# Redesigning a nanobody against PilT

The target was the twitching motility protein PilT: MRRVLLDANALMMPVEVGVRVFDELDRLLGSPSPDAAAGRPPNSSGASRAPIQPGGAATSVESGTAADSGIDGVTLLVPEAVVAELDRLSTGNGAAGTAASVGADLARERCRELDHDASYADDAVCELATDPREVIDYVCTNDRELRERLGARGVPVICLRGHAQLTIQNP

The starting nanobody, numbered sequentially rather than by an antibody scheme, was: EVQLVESGGGLVQAGGSLRLFCAASGFTVGDYAIAWLRQAPGKRREWVALIYVSGRTYYADSVKDRFTISRDNAKNTVSLQMNSLKPEDTAIYFCARRDDEGFGLWGQGTQVTVSS

Predicted structure:
Amino acid sequence: MRRVLLDANALMMPVEVGVRVFDELDRLLGSPSPDAAAGRPPNSSGASRAPIQPGGAATSVESGTAADSGIDGVTLLVPEAVVAELDRLSTGNGAAGTAASVGADLARERCRELDHDASYADDAVCELATDPREVIDYVCTNDRELRERLGARGVPVICLRGHAQLTIQNP
Amino acid sequence: EVQLVESGGGLVQAGGSLRLFCAASGFTVGDYAIAWLRQAPGKRREWVALIYVSGRTYYADSVKDRFTISRDNAKNTVSLQMNSLKPEDTAIYFCARRDDEGFGLWGQGTQVTVSS
């Protein structure tokens, strides 16, 4: 099970760059179910995921419990501050506003939201990525300054490589 | 059956060393983050060390530079090397696996007692 924390620019990539972010995360990190034992590599469309448990929700808590990444063995996470940032950007004009609107929708559909103390999105990413209780295995971001901050803390980063691919940069 | 089993605990004198093992059955340790936690009598369970899927490690400040977590994929185990042990390290030590919802799979624990 791999836990990936996304910032705003990672969620905007499908619109801004045309990257199939979830297919690329599946390629990099996806693994077959332990119950499958089949050895067939996971793919973007062939993996069966556990259904959302409608009767299993203990509370009507809206942070991080109903979303499914659609990728076997991968949990996608997003700081609340990042969702708020995407919502704010989505009211803007042009391509950035559209990318932010789609990014916010993807965050709500595919990611679990995480609480944090920091007010700003990049600070929240660093706070969560270094919290041992959250167990963040990778951060997905293209922001150069954020990648440098994360690298200094030993956090692996998933970012763009070329035009349409993601890659893992180990610190 | 999916399970974790700790071993290697015991009585050791202050300043001594001990190695704990966490053996996994029914899953591959390299596919999950594995943590060591400990609980002293009358205290809350506290974090000791964590090994991420990537091999990245985390240590609580109280054990940093004295304890080392490592993973042996061939044996399907995670171990905790504990050096320069102190009486305050006396606790039951647990290994746990990170699942989607938190640390949902735990071993039964192994006792470590450090005497002066």
């Amino acid at each position: 099970m791999r836990r990936v924390l996304l910032d705003a620019n990672a969620l905007m990539m499908p619109v801004e760059v045309g990257v199939r972010v979830f297919d690329e995360l599946d390629r990099l990190l996806g693994s077959p179910s332990p119950d499958a034992a089949a050895g067939r590599p996971p793919n973007s469309s062939g993996a069966s995921r556990a259904p959302i448990q409608p009767g299993g929700a203990a509370t009507s808590v809206e942070s991080g419990t109903a979303a499914d990444s659609g990728i076997d063995g991968v949990t996608l996470l997003v700081p609340e501050a990042v969702v708020a940032e995407l919502d704010r950007l989505s009211t803007g004009n042009g391509a950035a506003g559209t990318a932010a609107s789609v990014g916010a929708d993807l965050a709500r559909e595919r990611c679990r939201e995480l609480d944090h103390d920091a007010s700003y999105a990049d600070d929240a990413v660093c706070e969560l990525a270094t919290d041992p209780r959250e167990v963040i295995d990778y951060v997905c971001t293209n922001d150069r300054e954020l990648r440098e901050r994360l690298g200094a803390r030993g956090v692996p980063v998933i970012c763009l490589r070329g035009h349409a691919q993601l890659t893992i940069q180990n610190p | 059956e999916v399970q974790l089993v700790e071993s290697g605990g015991g009585l050791v004198q202050a300043g001594g060393s001990l190695r704990l093992f966490c053996a996994a059955s029914g899953f591959t340790v390299g596919d999950y983050a594995i943590a060591w936690l400990r609980q002293a009598p009358g205290k809350r369970r506290e974090w000791v060390a964590l090994i991420y899927v990537s091999g990245r490690t985390y240590y609580a400040d109280s054990v940093k530079d004295r304890f080392t977590i490592s993973r042996d994929n061939a044996k399907n185990t995670v171990s905790l090397q504990m050096n320069s042990l102190k009486p305050e390290d006396t606790a039951i030590y647990f290994c746990a696996r990170r699942d989607d919802e938190g640390f949902g799979l735990w071993g039964q624990g192994t006792q470590v007692t450090v005497s002066s």

None of these binders was made or assayed; all structures and binding effects are predictions.

## Trial 1: D31->L + S54->F + Y58->W

In the nanobody, D31 of CDR1 shared a backbone hydrogen bond with target M1. In CDR2, S54 grazed target Y138 and P156, and Y58 rested on target P132. The variant ranked worse, so the starting sequence remained the working design.

The binder shifted, and L31 only brushed target M1 and D35, without the hydrogen bond. F54 lay against target R2 and Y138, while W58 stayed on the proline. The added bulk may have displaced the loops, costing more than the new packing returned.

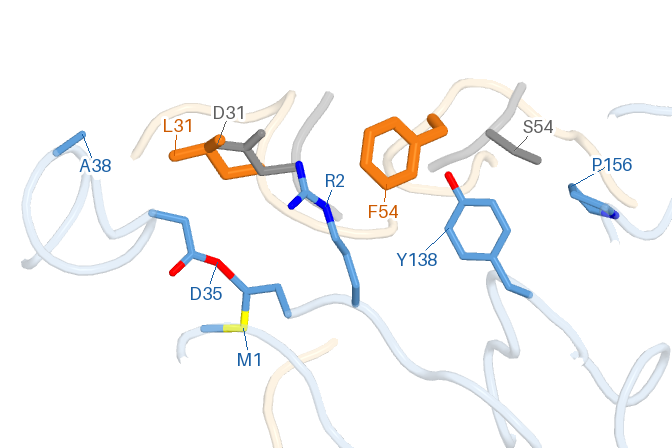
D31->L + S54->F near target M1, R2, D35 and Y138, with old side chains in gray, new ones in orange and target residues in blue. In every panel, a dashed line is a polar contact in that particular model; the discussion ignores those that don't recur across predictions.

## Trial 2: Y58->D + R98->L + D100->Y

Binder Y58 covered target P132. In CDR3, R98 lay against target R3 and V135 and hydrogen-bonded to the R133 backbone. Binder D100 touched target M1, hydrogen-bonded with R3, T75 and R112, and formed a salt bridge with R112.

This combination was a far poorer predicted binder and was dropped. It could not be placed reliably on PilT. Losing the aspartate's polar network is a plausible cause, although any of the three replacements could have contributed.

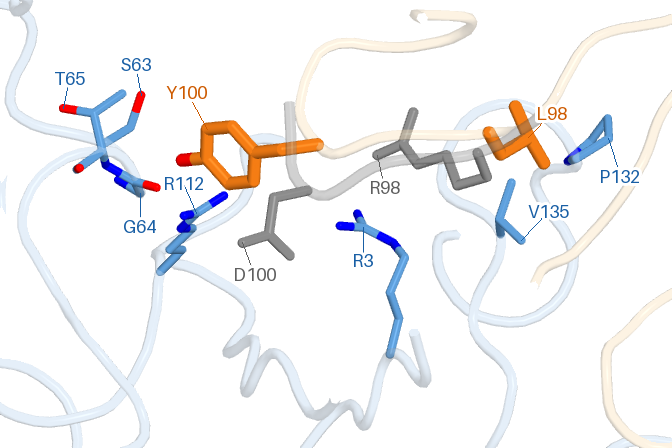
R98->L + D100->Y, overlaid on the earlier pose, with target R3, R112 and V135.

## Trial 3: L50->Y + V53->Q

Both positions lie in CDR2, where L50 contacted P132 in a target helix and V53 sat against target R2 and D137. The pair was expected to reduce affinity sharply and was not kept.

No dependable binding geometry emerged. A tyrosine may have been too large beside a proline already covered by binder Y58, but its effect cannot be separated from the glutamine's.

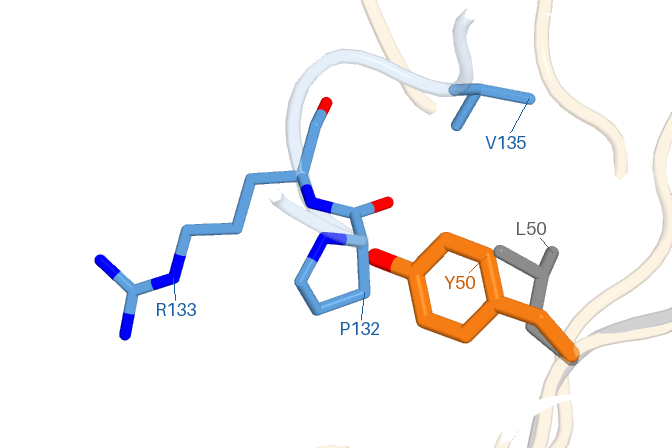
L50->Y, superimposed on the earlier pose, beside target P132, R133 and V135.

## Trial 4: Y32->I + R56->K

Binder Y32 leaned on target M1, while binder R56 hydrogen-bonded to the target backbone at A129 and I136 and touched V155. The variant was far inferior by the score, leaving the working design unchanged.

Its placement was too uncertain to show new contacts. Lysine keeps the charge but lacks arginine's broad array of hydrogen-bond donors, which may matter for gripping backbone carbonyls.

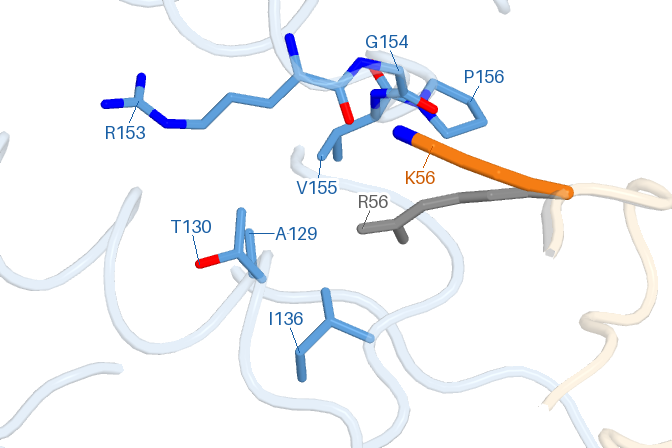
R56->K, laid over the earlier pose, with target A129, I136 and V155.

## Trial 5: R98->K + D100->E

These replacements preserved the charges of binder R98, which reached the target R133 backbone, and binder D100, which engaged target R3, T75 and R112. The design ranked far worse and was set aside.

The model found no trustworthy arrangement for the complex. Charge alone was apparently insufficient, suggesting that side-chain length or shape mattered at one or both positions.

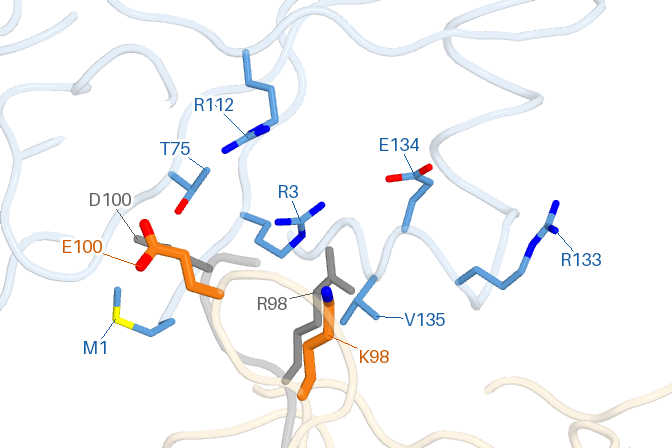
R98->K + D100->E among target R3, T75, R112 and R133.

## Trial 6: I34->V + R98->H

I34 in CDR1 had no persistent contact with PilT. Binder R98 touched target V135 and bonded to the R133 backbone, but also held its positive charge close to that of target R3. The variant was a better predicted binder and became the working design.

H98 kept the packing against target R3 and V135 without the hydrogen bond, and V34 stayed out of the interface. Elsewhere, binder V53 and S54 gained backbone hydrogen bonds to target D137, while V53 lost its packing there and binder Y32 left target M1. A mostly neutral histidine probably relieved repulsion from R3, though V34 may have helped indirectly.

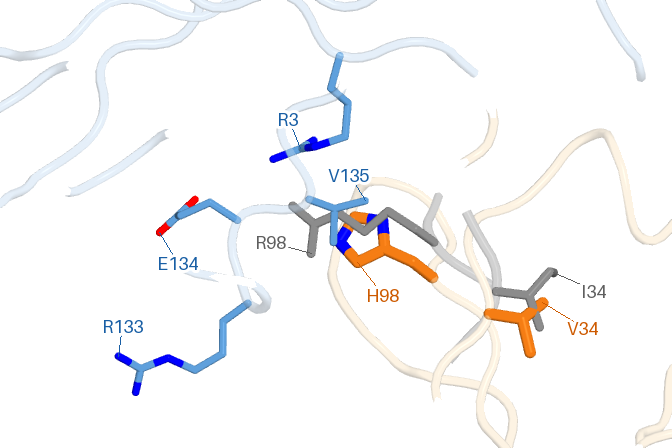
I34->V + R98->H, shown with target R3, R133 and V135.

## Trial 7: Y52->F + Y58->F + F103->I

Binder Y52 lay along V135, I136 and D137 in a target loop. Binder Y58 and F103 met target P132 and V135, respectively. These replacements were expected to reduce affinity greatly and were not carried forward.

Without a reliable complex, the cause remained unclear. The tyrosine hydroxyls may have mattered, or isoleucine may have covered the valine less well than a flat ring did.

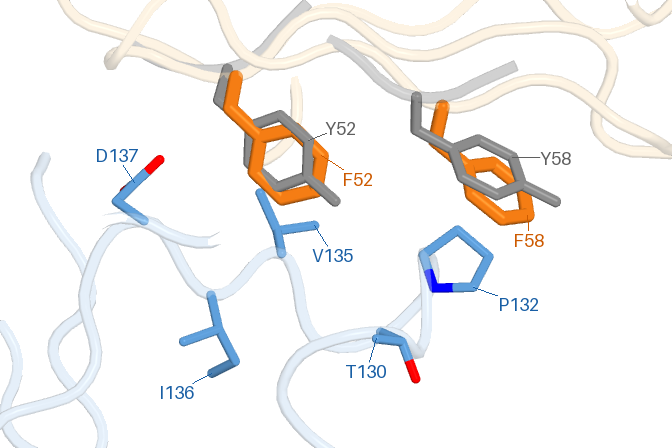
Y52->F + Y58->F next to target P132, V135, I136 and D137.

## Trial 8: Y58->V + H98->I + E101->Y

In the working design, Y58 sat on target P132, H98 contacted target R3 and V135, and E101 only just reached target R112. The variant ranked far worse and was discarded.

Its position on PilT was unresolved. Two rings had given way to beta-branched side chains that may fit these surfaces poorly, and removing an acid near the target arginine could have added to the cost.

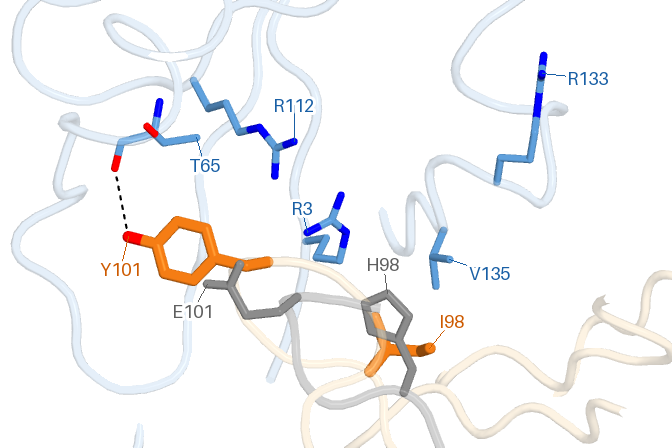
H98->I + E101->Y with target R3, R112 and V135.

## Trial 9: L50->M + F103->W

Binder L50 and F103 made nonpolar contacts with target P132 and V135, respectively. The pair was inferior by the score, and the working design stood.

M50 and W103 touched the same partners as their predecessors, so the contacts do not explain the decline. Methionine's flexibility or tryptophan's size could have made the fit less favorable.

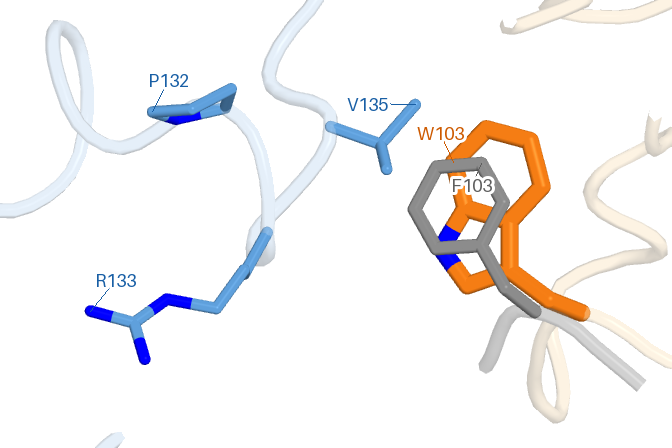
F103->W beside target P132, R133 and V135.

## Trial 10: Y52->R + Y58->D + D100->V

Binder Y52 covered the target loop from V135 to D137, and binder Y58 covered target P132. Binder D100 by now formed salt bridges with both target R3 and R112, alongside its hydrogen bond to T75. The result was a much poorer predicted binder and was dropped.

The nanobody moved: R52 merely grazed target D131, and neither D58 nor V100 held a lasting contact. Binder S54 and R56 lost their hydrogen bonds to target D137 and I136, and binder F103 left target V135. Stripping anchors from both CDR2 and CDR3 probably unseated the wider interface.

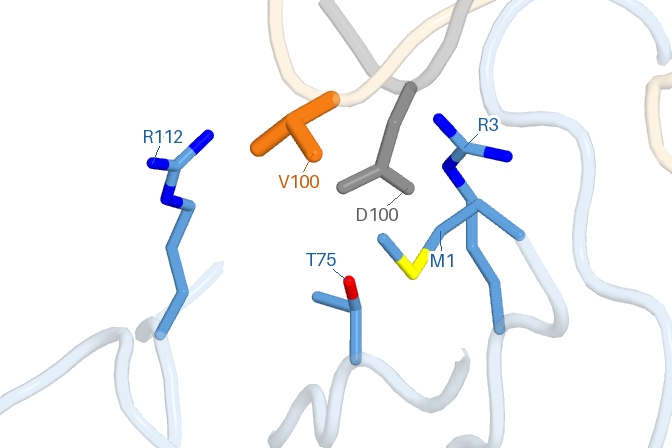
D100->V with target M1, R3, T75 and R112.

## Trial 11: D31->M + V53->I + S54->G

Binder D31 had its backbone hydrogen bond with target M1. Binder V53 and S54 touched target R2 and Y138, respectively, and both made backbone hydrogen bonds to target D137. The combination was expected to enhance affinity and became the working design, retaining V34 and H98.

I53 now lay against both target M1 and R2. M31 only brushed the target's first residue, G54 had no persistent contact, and binder R56 lost its bond to the target A129 backbone. The isoleucine's extra reach or the glycine's backbone freedom may have outweighed the lost hydrogen bonds, but no single replacement can be credited.

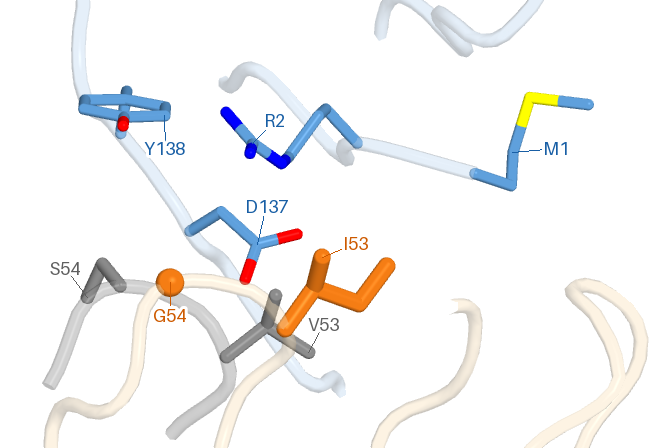
V53->I + S54->G near target M1, R2, D137 and Y138.

## Trial 12: Y52->L + R56->V

Binder Y52 rested on target V135 and I136, while binder R56 bonded to the I136 backbone and touched target P156. The variant was far inferior by the score and was not kept.

No credible complex was obtained. Valine cannot donate a side-chain hydrogen bond and leucine offers less surface than tyrosine, so the hold on this target loop probably suffered twice.

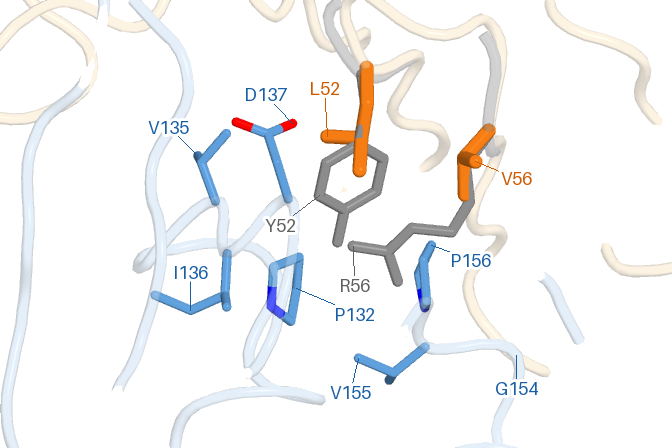
Y52->L + R56->V, overlaid on the earlier pose, with target V135, I136 and P156.

## Trial 13: A33->V + D100->E

A33 in CDR1 lightly touched target V135, and binder D100 sat among target M1, R3, T75 and R112. The pair ranked far worse, so the working design was retained.

The binding mode was uncertain. Glutamate's extra methylene may have pushed the carboxylate out of register with its partners, consistent with trial 5, although crowding by V33 is also possible.

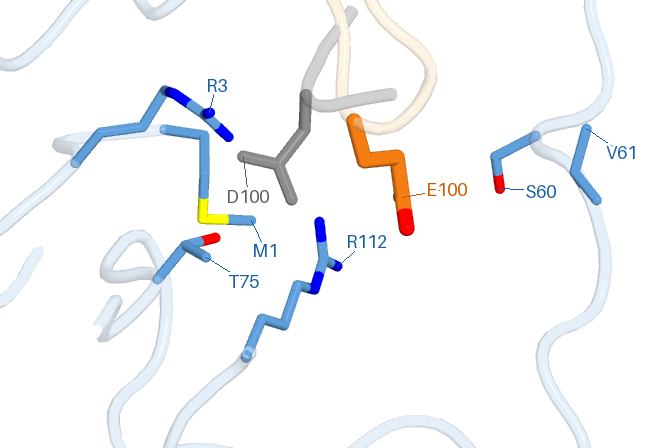
D100->E, superimposed on the earlier pose, among target M1, R3, T75 and R112.

## Trial 14: Y58->D + H98->M + D100->E

Binder Y58 contacted target P132, binder H98 met target R3 and V135, and binder D100 bridged target R3 and R112. These replacements were expected to reduce affinity steeply and were set aside.

The model could not settle on an orientation. An aspartate is a poor cover for a proline ring, which may have compounded the disturbance in CDR3.

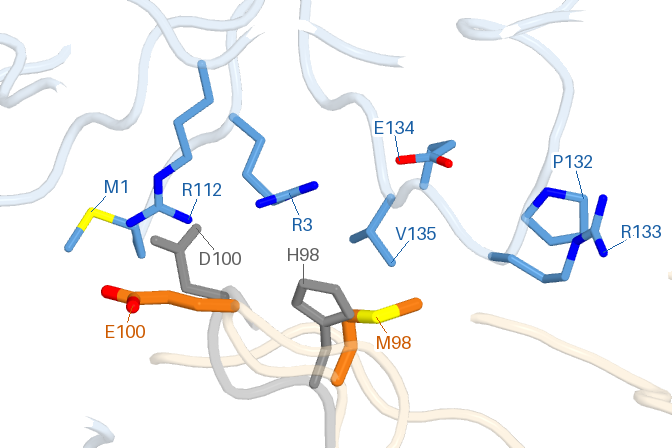
H98->M + D100->E, laid over the earlier pose, with target R3, R112 and V135.

## Trial 15: I53->V + H98->L

Binder I53 lay against target M1 and R2, and binder H98 against target R3 and V135. The variant was a far poorer predicted binder and was discarded.

Its contacts could not be read reliably. Valine had been tolerated at binder position 53 earlier, albeit with different neighbors, so suspicion falls mainly on L98. A purely aliphatic side chain may sit badly beside the charged end of target R3.

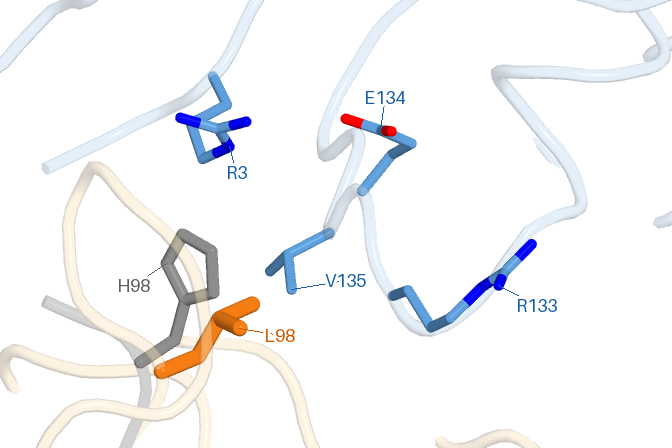
H98->L, overlaid on the earlier pose, beside target R3, R133 and V135.

## Trial 16: H98->D + D100->S

Binder H98 flanked target R3 and V135, while binder D100 paired with target R3 and R112. The replacements effectively moved the carboxylate two positions along CDR3. The design ranked far worse and was not adopted.

No well-defined complex resulted. An acid at 98 apparently could not stand in for the one at 100, where serine can form no salt bridge.

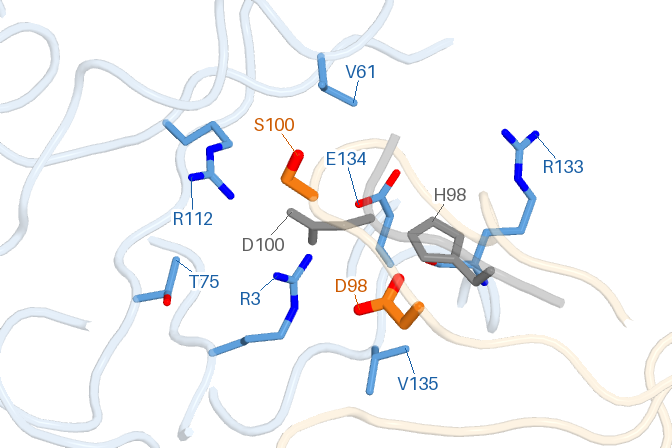
H98->D + D100->S with target R3, T75, R112 and V135.

## The final design and what PilT wants from a binder

The best design came from trial 11 and carried D31->M + I34->V + V53->I + S54->G + R98->H. It was far superior to the start by the score, and its interface was predicted with confidence.

Its sequence was: EVQLVESGGGLVQAGGSLRLFCAASGFTVGMYAVAWLRQAPGKRREWVALIYIGGRTYYADSVKDRFTISRDNAKNTVSLQMNSLKPEDTAIYFCARHDDEGFGLWGQGTQVTVSS

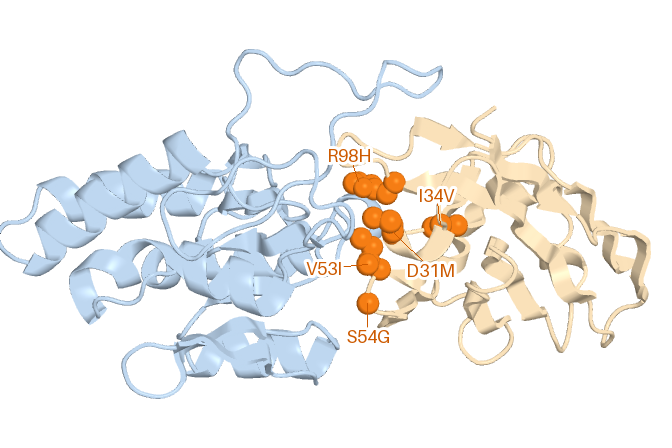
The whole final complex, with PilT in pale blue, the nanobody in pale orange and side chains that differ from the start as orange spheres.

In CDR3, the predictions favor a short acid, D100, that bridges R3 and R112 on the target's strands and hydrogen-bonds to its T75. Binder E101 supports it by also pairing with R112. At binder position 98, they favor histidine, which covers target R3 and V135 without a full positive charge.

They also favor nonpolar cover for the target's helix and adjoining loop: binder W47, L50 and Y58 around target P132, and binder Y52 and F103 on target V135. Binder R56 supplies a hydrogen bond to the target I136 backbone. Against target M1 and R2, the preferred residue was binder I53, introduced together with M31 and G54.

The predictions argue against lengthening or neutralizing binder D100, putting aliphatic, acidic or lysine side chains at 98, replacing R56 or the tyrosines at 52 and 58, and adding bulk at 50 or 103. Every trial combined replacements, so these preferences for individual positions remain inferences.